# Designing a minibinder for a gene transfer agent family protein

A helical tyrosine stands out among the mostly small and aliphatic residues of this site on a gene transfer agent family protein from Hyphomicrobiales. All structures and binding effects described here are inferred by computation, and none has been observed experimentally.

Target sequence: MSSSGEISFAWGDGEHAFRLAIGGLRELQDKCNAGPGQIYTRLGDGTWRVDDIRETLRIGLIGGGMKPTDAHVLVTRYVDGRPLAENISPAMAVLGAALIGVPDDKVGETEAGMTQTEADASSSRPITPAAP

Starting binder, 65 residues: DVDEYIYLLDTLHRYYKRVRDSGSPQNRELVIKFLKIFIKKGEDSDDKRLRKIIKKAKKELKKID

Folding the sequences together gives this model.
Amino acid sequence: MSSSGEISFAWGDGEHAFRLAIGGLRELQDKCNAGPGQIYTRLGDGTWRVDDIRETLRIGLIGGGMKPTDAHVLVTRYVDGRPLAENISPAMAVLGAALIGVPDDKVGETEAGMTQTEADASSSRPITPAAP
Amino acid sequence: DVDEYIYLLDTLHRYYKRVRDSGSPQNRELVIKFLKIFIKKGEDSDDKRLRKIIKKAKKELKKID
């Protein structure tokens, strides 16, 4: 399981790893003039732009370790040279994996310590001068 | 963020339903793989809305598998 949002699957000429780290997501945002969430929505509802598909896959390949020139060759061959709709699902998978790949760490949400401290503070009320 | 997670999963689930009957077999298989990843990552959540969506998605996947 990848916490970095990497996903691998058969695409183009074989099995490839795709990864969109923060730098890749920022580049994608710039190329598509839209935030990653909006790009994902456009892919899913059929209102995608060409670059929503092409750049997601290209930048994802680079983030997964491919040289930029090799990624360019592959997308030219398997995206630009083929019907774009064939690559909606791959693009959604790559971008979606990046968006959900951040682990939900339960350690930061534990109740320990903080709850006890507040309870102790609440039970320690000042005594009025009339009492003591 | 659970709300964002729910949105992303719901979007994928609707896309899956749209393409399962009209998409290529290769694209359908990839969407199923990704939907299963989404379900597995979210299935331990305490959020009732997310658990409902995951339950629905699991049932739809079993009908096809």

The binder meets the target with its first two helices. Each variant is made from, and compared with, the best design so far, called the incumbent.

## 1. Positions 11 and 38

Q: What follows from T to I at position 11 with F to Y at position 38?

A: Predicted binding is weaker. Binder I11 keeps threonine's contact with target Y40 and adds T41 and G44, while binder Y38 still meets target I100. The added contacts do not explain the decline, and neither change can be blamed alone.

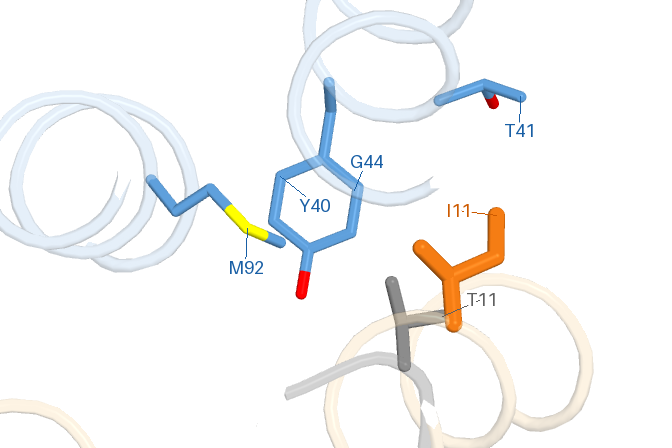
T to I at position 11, old side chain gray and new orange, with target Y40, T41 and G44 in blue. Here and below, any dashes link polar atoms that lie close in one sampled model; the description keeps to bonds found in a majority of the models.

## 2. Position 15

Q: How does Y to L at position 15 fare?

A: Computed binding goes down sharply. On the first helix, tyrosine lies against target G44, I88, S89 and M92 and hydrogen-bonds to S89. Leucine loses the bond and the G44 contact, suggesting that a smaller, purely nonpolar group is insufficient.

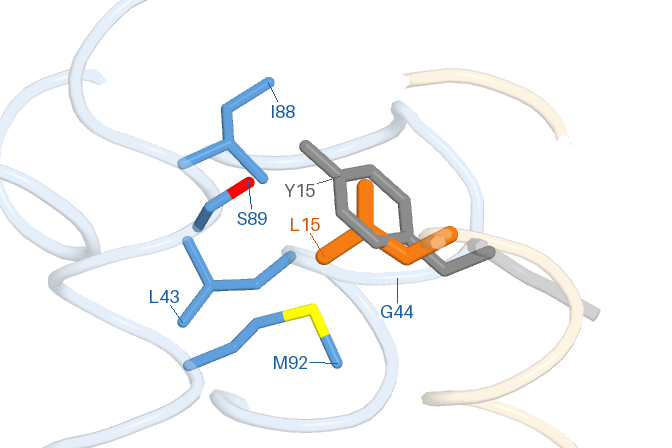
Y to L at position 15, with target G44, I88, S89 and M92.

## 3. Positions 5 and 30

Q: What about Y to H at position 5 with L to V at position 30?

A: Predicted binding is about the same, so the incumbent stays. Histidine preserves the contact with target I100. The shorter valine still touches target F9, S89 and P90 but misses A93, a loss apparently tolerated in this pairing.

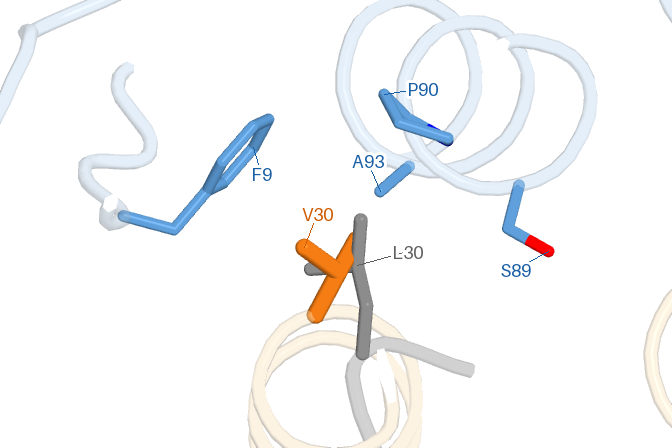
L to V at position 30, with target F9, S89, P90 and A93.

## 4. Positions 27 and 30

Q: What happens with N to L at position 27 and L to F at position 30?

A: The pair is expected to hurt greatly, and the binder cannot be placed reliably. Leucine cannot make asparagine's side-chain hydrogen bond to the target E86 backbone, and phenylalanine may crowd target F9 and P90. Either could be responsible.

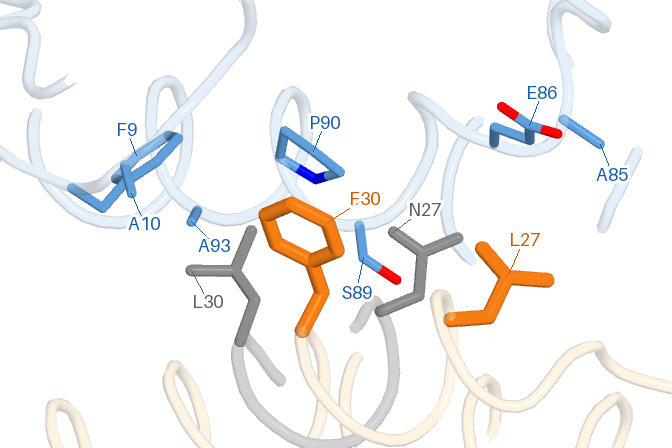
N to L at position 27 and L to F at position 30, with target F9, E86 and P90.

## 5. Position 38

Q: What does F to K at position 38 do?

A: It is predicted to weaken binding severely. The second-helix phenylalanine rests on target I100, whereas the lysine variant has no dependable bound arrangement. A charge probably suits this nonpolar patch poorly.

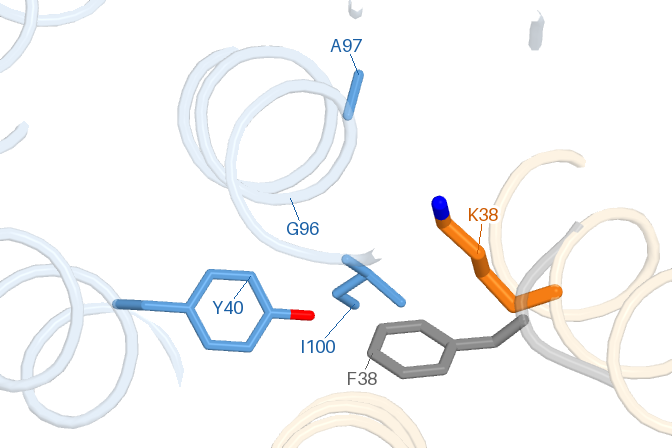
F to K at position 38, with target G96, A97 and I100.

## 6. Position 41

Q: How does K to A at position 41 compare?

A: Computed binding goes down. Lysine only grazes target I100 and G101, and alanine just brushes I100. Such faint contacts leave the result largely unexplained, though lysine's reach or charge may matter.

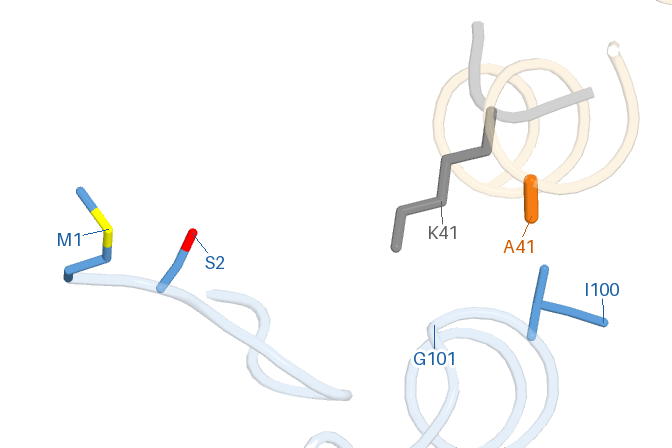
K to A at position 41, with target I100 and G101.

## 7. Position 38

Q: What does F to Y at position 38 do by itself?

A: Predicted binding is far weaker, and the binder's placement becomes uncertain. The added hydroxyl may be costly to bury beside target I100. Variant 1 holds the same tyrosine against I100 with a smaller decline, so the cost seems to depend on context.

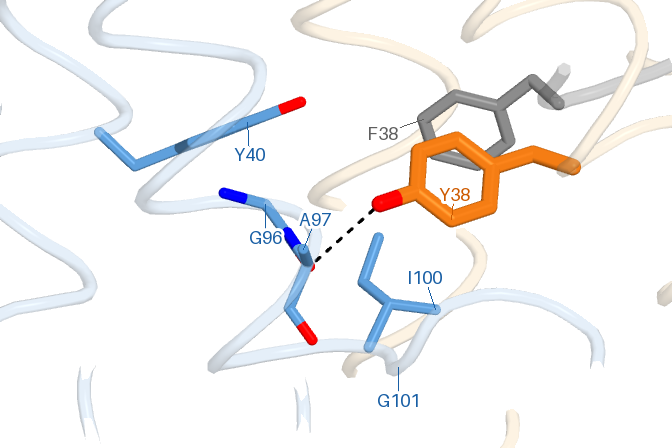
F to Y at position 38, with target G96, A97 and I100.

## 8. Position 5

Q: What comes of Y to F at position 5?

A: Predicted binding is stronger, and this variant becomes the incumbent. Both rings lie against target I100 from the first helix. With that contact unchanged, a plausible reason is that a ring without a hydroxyl better matches isoleucine's hydrocarbon surface.

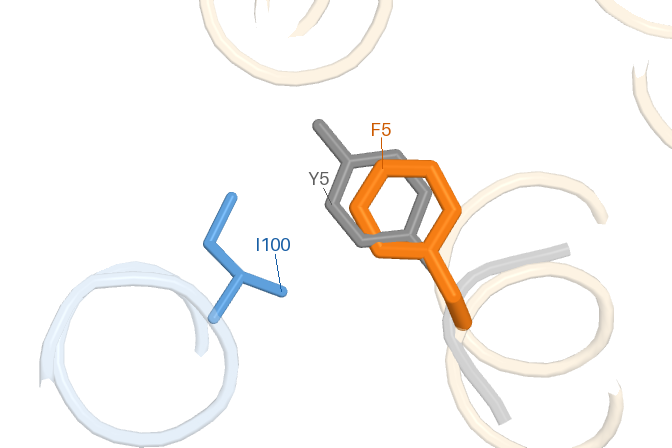
Y to F at position 5, with target I100.

## 9. Position 34

Q: How does F to L at position 34 fare?

A: Computed binding goes up, and the change is carried forward. Leucine retains target A93 and G96 but gives up A97. The binder shifts, bringing its K33 against target I7. A smaller side chain may let the second helix settle more comfortably.

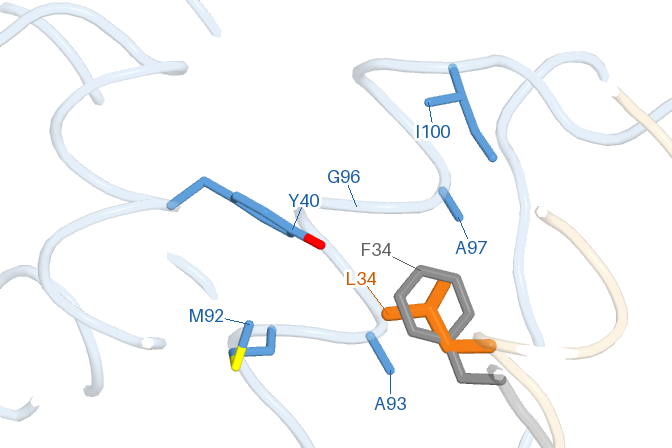
F to L at position 34, with target A93, G96 and A97.

## 10. Positions 15 and 38

Q: What follows from Y to F at position 15 with F to N at position 38?

A: Together they are expected to hurt badly. Binder F15 keeps tyrosine's neighbors but loses its hydrogen bonds to target S89, while binder N38 sets a polar amide against target I100. The binder moves, and its K41 loses a hydrogen bond that the incumbent makes to the I100 backbone. The two changes' effects cannot be separated.

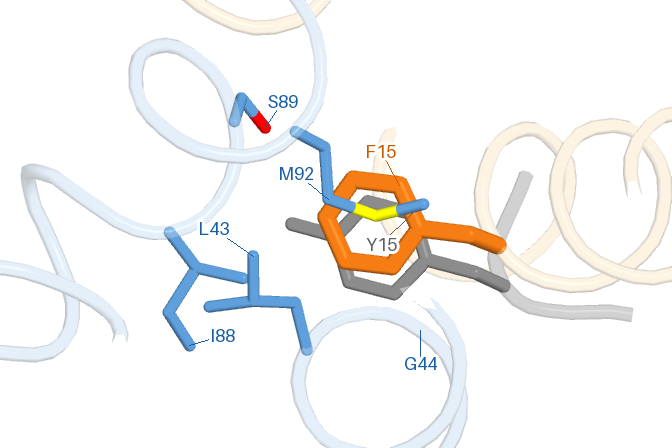
Y to F at position 15, with target G44, I88, S89 and M92.

## 11. Positions 15 and 30

Q: What about Y to M at position 15 with L to S at position 30?

A: Predicted binding is weaker. Methionine keeps target G44 and M92 but loses I88 and S89, and serine keeps target F9 but loses P90 and A93. The repositioned binder gains contacts with target M92 and W11, apparently too little to compensate.

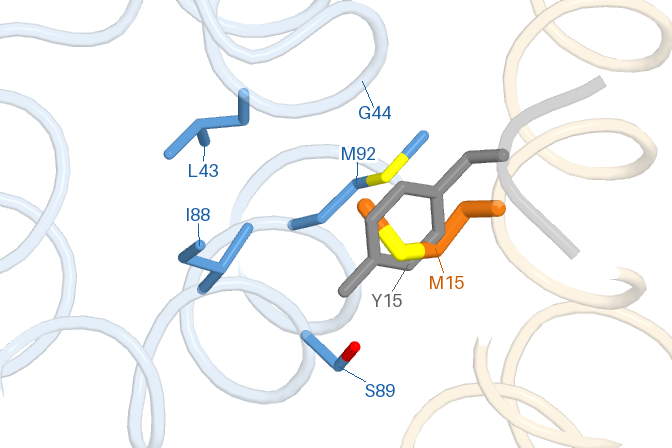
Y to M at position 15, with target G44, I88, S89 and M92.

## 12. Position 12

Q: What does L to F at position 12 do?

A: It is predicted to weaken binding. Leucine only skims target Y40 and M92, while phenylalanine sits against M92. However, the binder shifts and its K41 loses the bond to the target I100 backbone, so the added bulk may disturb the fit elsewhere.

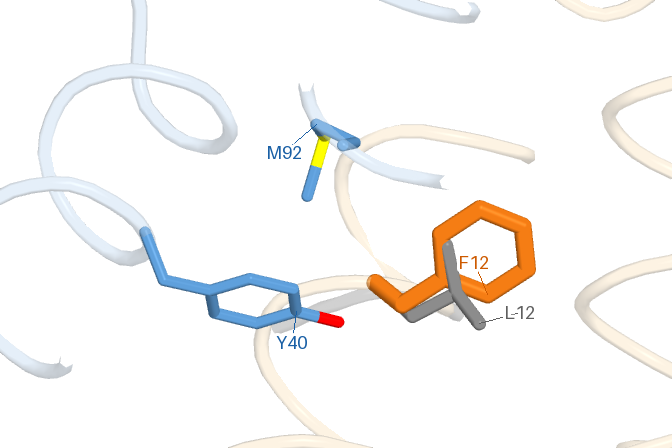
L to F at position 12, with target Y40 and M92.

## 13. Positions 18 and 27

Q: What happens with R to N at position 18 and N to I at position 27?

A: Computed binding goes down steeply. Binder R18 and N27 hydrogen-bond to the target backbone at G44 and E86, respectively. Both bonds vanish and the binder moves, though its I27 still touches target S89. Asparagine is probably too short to replace arginine, and isoleucine has no polar group.

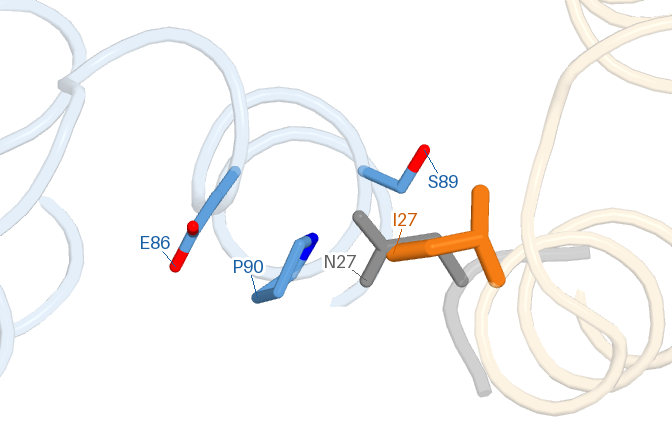
N to I at position 27, with target E86, S89 and P90.

## 14. Position 15

Q: How does Y to I at position 15 compare?

A: Predicted binding is much weaker. Isoleucine touches target G44 and M92 but loses I88 and every interaction with S89. As the binder shifts, its R18 loses the bond to target G44. Every replacement tried here fits the inference that this position needs tyrosine's reach and hydroxyl.

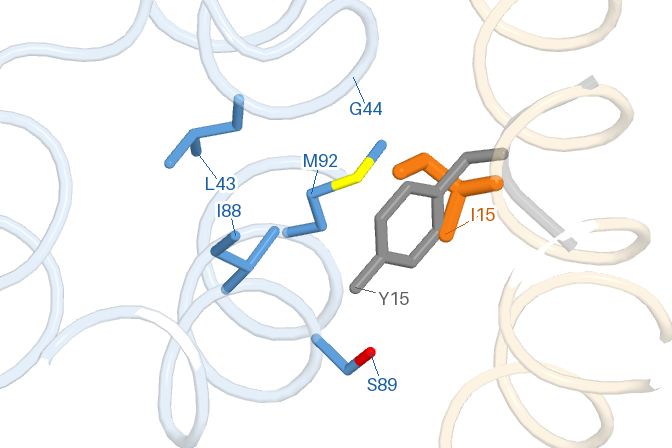
Y to I at position 15, with target G44, I88, S89 and M92.

## 15. Positions 7 and 37

Q: What comes of Y to H at position 7 with I to L at position 37?

A: The pair is expected to help, and both changes enter the incumbent. Histidine keeps the hydrogen bond to target T41 without tyrosine's packing there. Where isoleucine merely skirts the target, leucine settles against target V102 as the binder shifts. Its different branching may suit that loop, but neither change is tested alone.

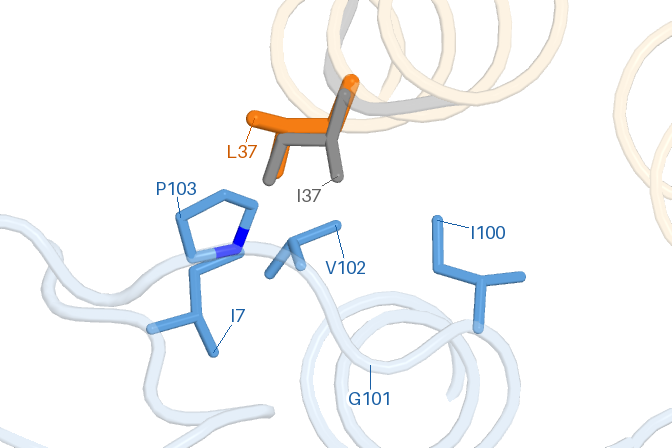
I to L at position 37, with target I100, V102 and P103.

## 16. Positions 8 and 11

Q: What about L to Y at position 8 with T to N at position 11?

A: Computed binding holds roughly level, and neither change is kept. Both positions retain their contacts, while tyrosine adds target G37 and asparagine bonds to the target T41 backbone. The cost of stripping water from polar groups may offset these gains.

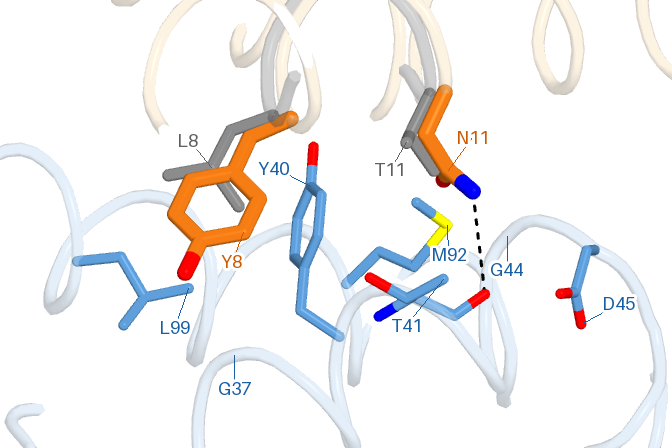
L to Y at position 8 and T to N at position 11, with target G37, Y40 and T41.

## 17. Positions 1 and 33

Q: What follows from D to S at position 1 with K to H at position 33?

A: This variant is predicted to strengthen binding and becomes the incumbent. Histidine meets target V107, whereas lysine touches target I7 and bonds to the S8 backbone. Binder L34 also loses target G96. Position 1 has no lasting contact either way, so the contacts neither explain the gain nor assign it to one change.

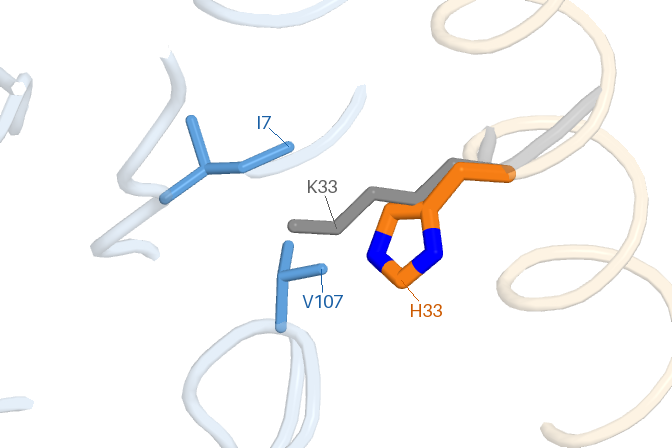
K to H at position 33, the old binder overlaid on the new pose, with target I7 and V107.

## 18. Position 2

Q: What does V to I at position 2 do?

A: Predicted binding is essentially unchanged, and the incumbent stays. Neither side chain engages the target consistently from the start of the first helix, so the extra carbon probably has little to act on.

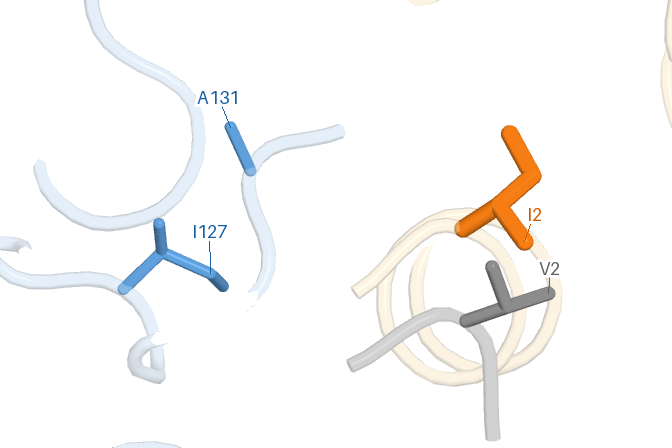
V to I at position 2, with target I127 and A131.

## 19. Positions 2 and 59

Q: How does V to I at position 2 fare alongside K to R at position 59?

A: Computed binding stays about level, and neither change is adopted. Position 59, on the third helix, keeps its positive charge, and neither position holds on to the target before or after.

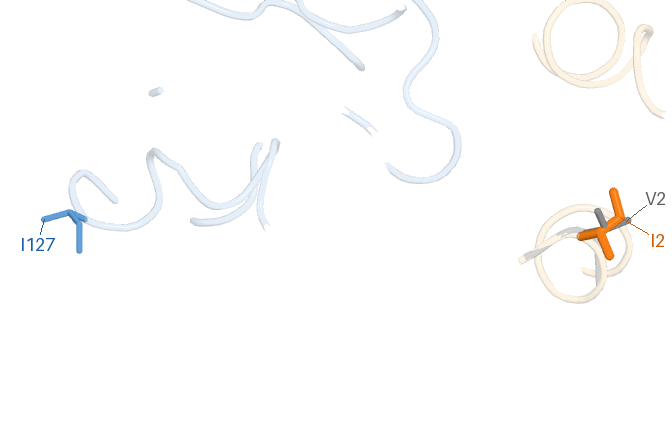
V to I at position 2, with target I127.

## What the predictions favor

The best design is variant 17, with far stronger predicted binding than the start. It carries S1, F5, H7, H33, L34 and L37 as its accumulated changes.

Final sequence: SVDEFIHLLDTLHRYYKRVRDSGSPQNRELVIHLLKLFIKKGEDSDDKRLRKIIKKAKKELKKID

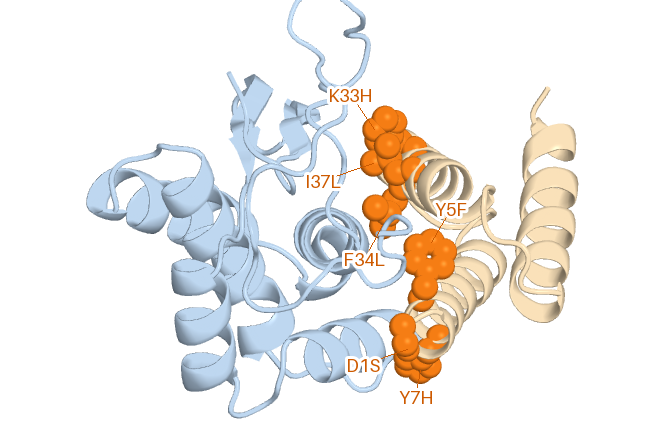
The final complex, with the target pale blue, the binder pale orange and side chains that differ from the start as orange spheres.

On the binder's first helix, the predictions favor tyrosine at position 15, whose ring spans target G44, I88 and M92 while its hydroxyl can bond to S89. Nonpolar F5 and L8 cover target I100, Y40 and L99. Polar H7 and R18 supply hydrogen bonds to target T41 and the G44 backbone.

On the second helix, they favor asparagine at 27 for the target E86 backbone, and medium aliphatic side chains at 30, 34 and 37 against target F9, P90, A93 and V102. Histidine at 33 lies beside target V107. Phenylalanine at 38 and lysine at 41 both engage target I100.

The predictions argue against replacing binder Y15, putting a polar group at 38, trimming K41 to alanine, using phenylalanine at 12 or 34, or removing the hydrogen bonds at 18 and 27 together. Extra contacts alone do not ensure stronger computed binding.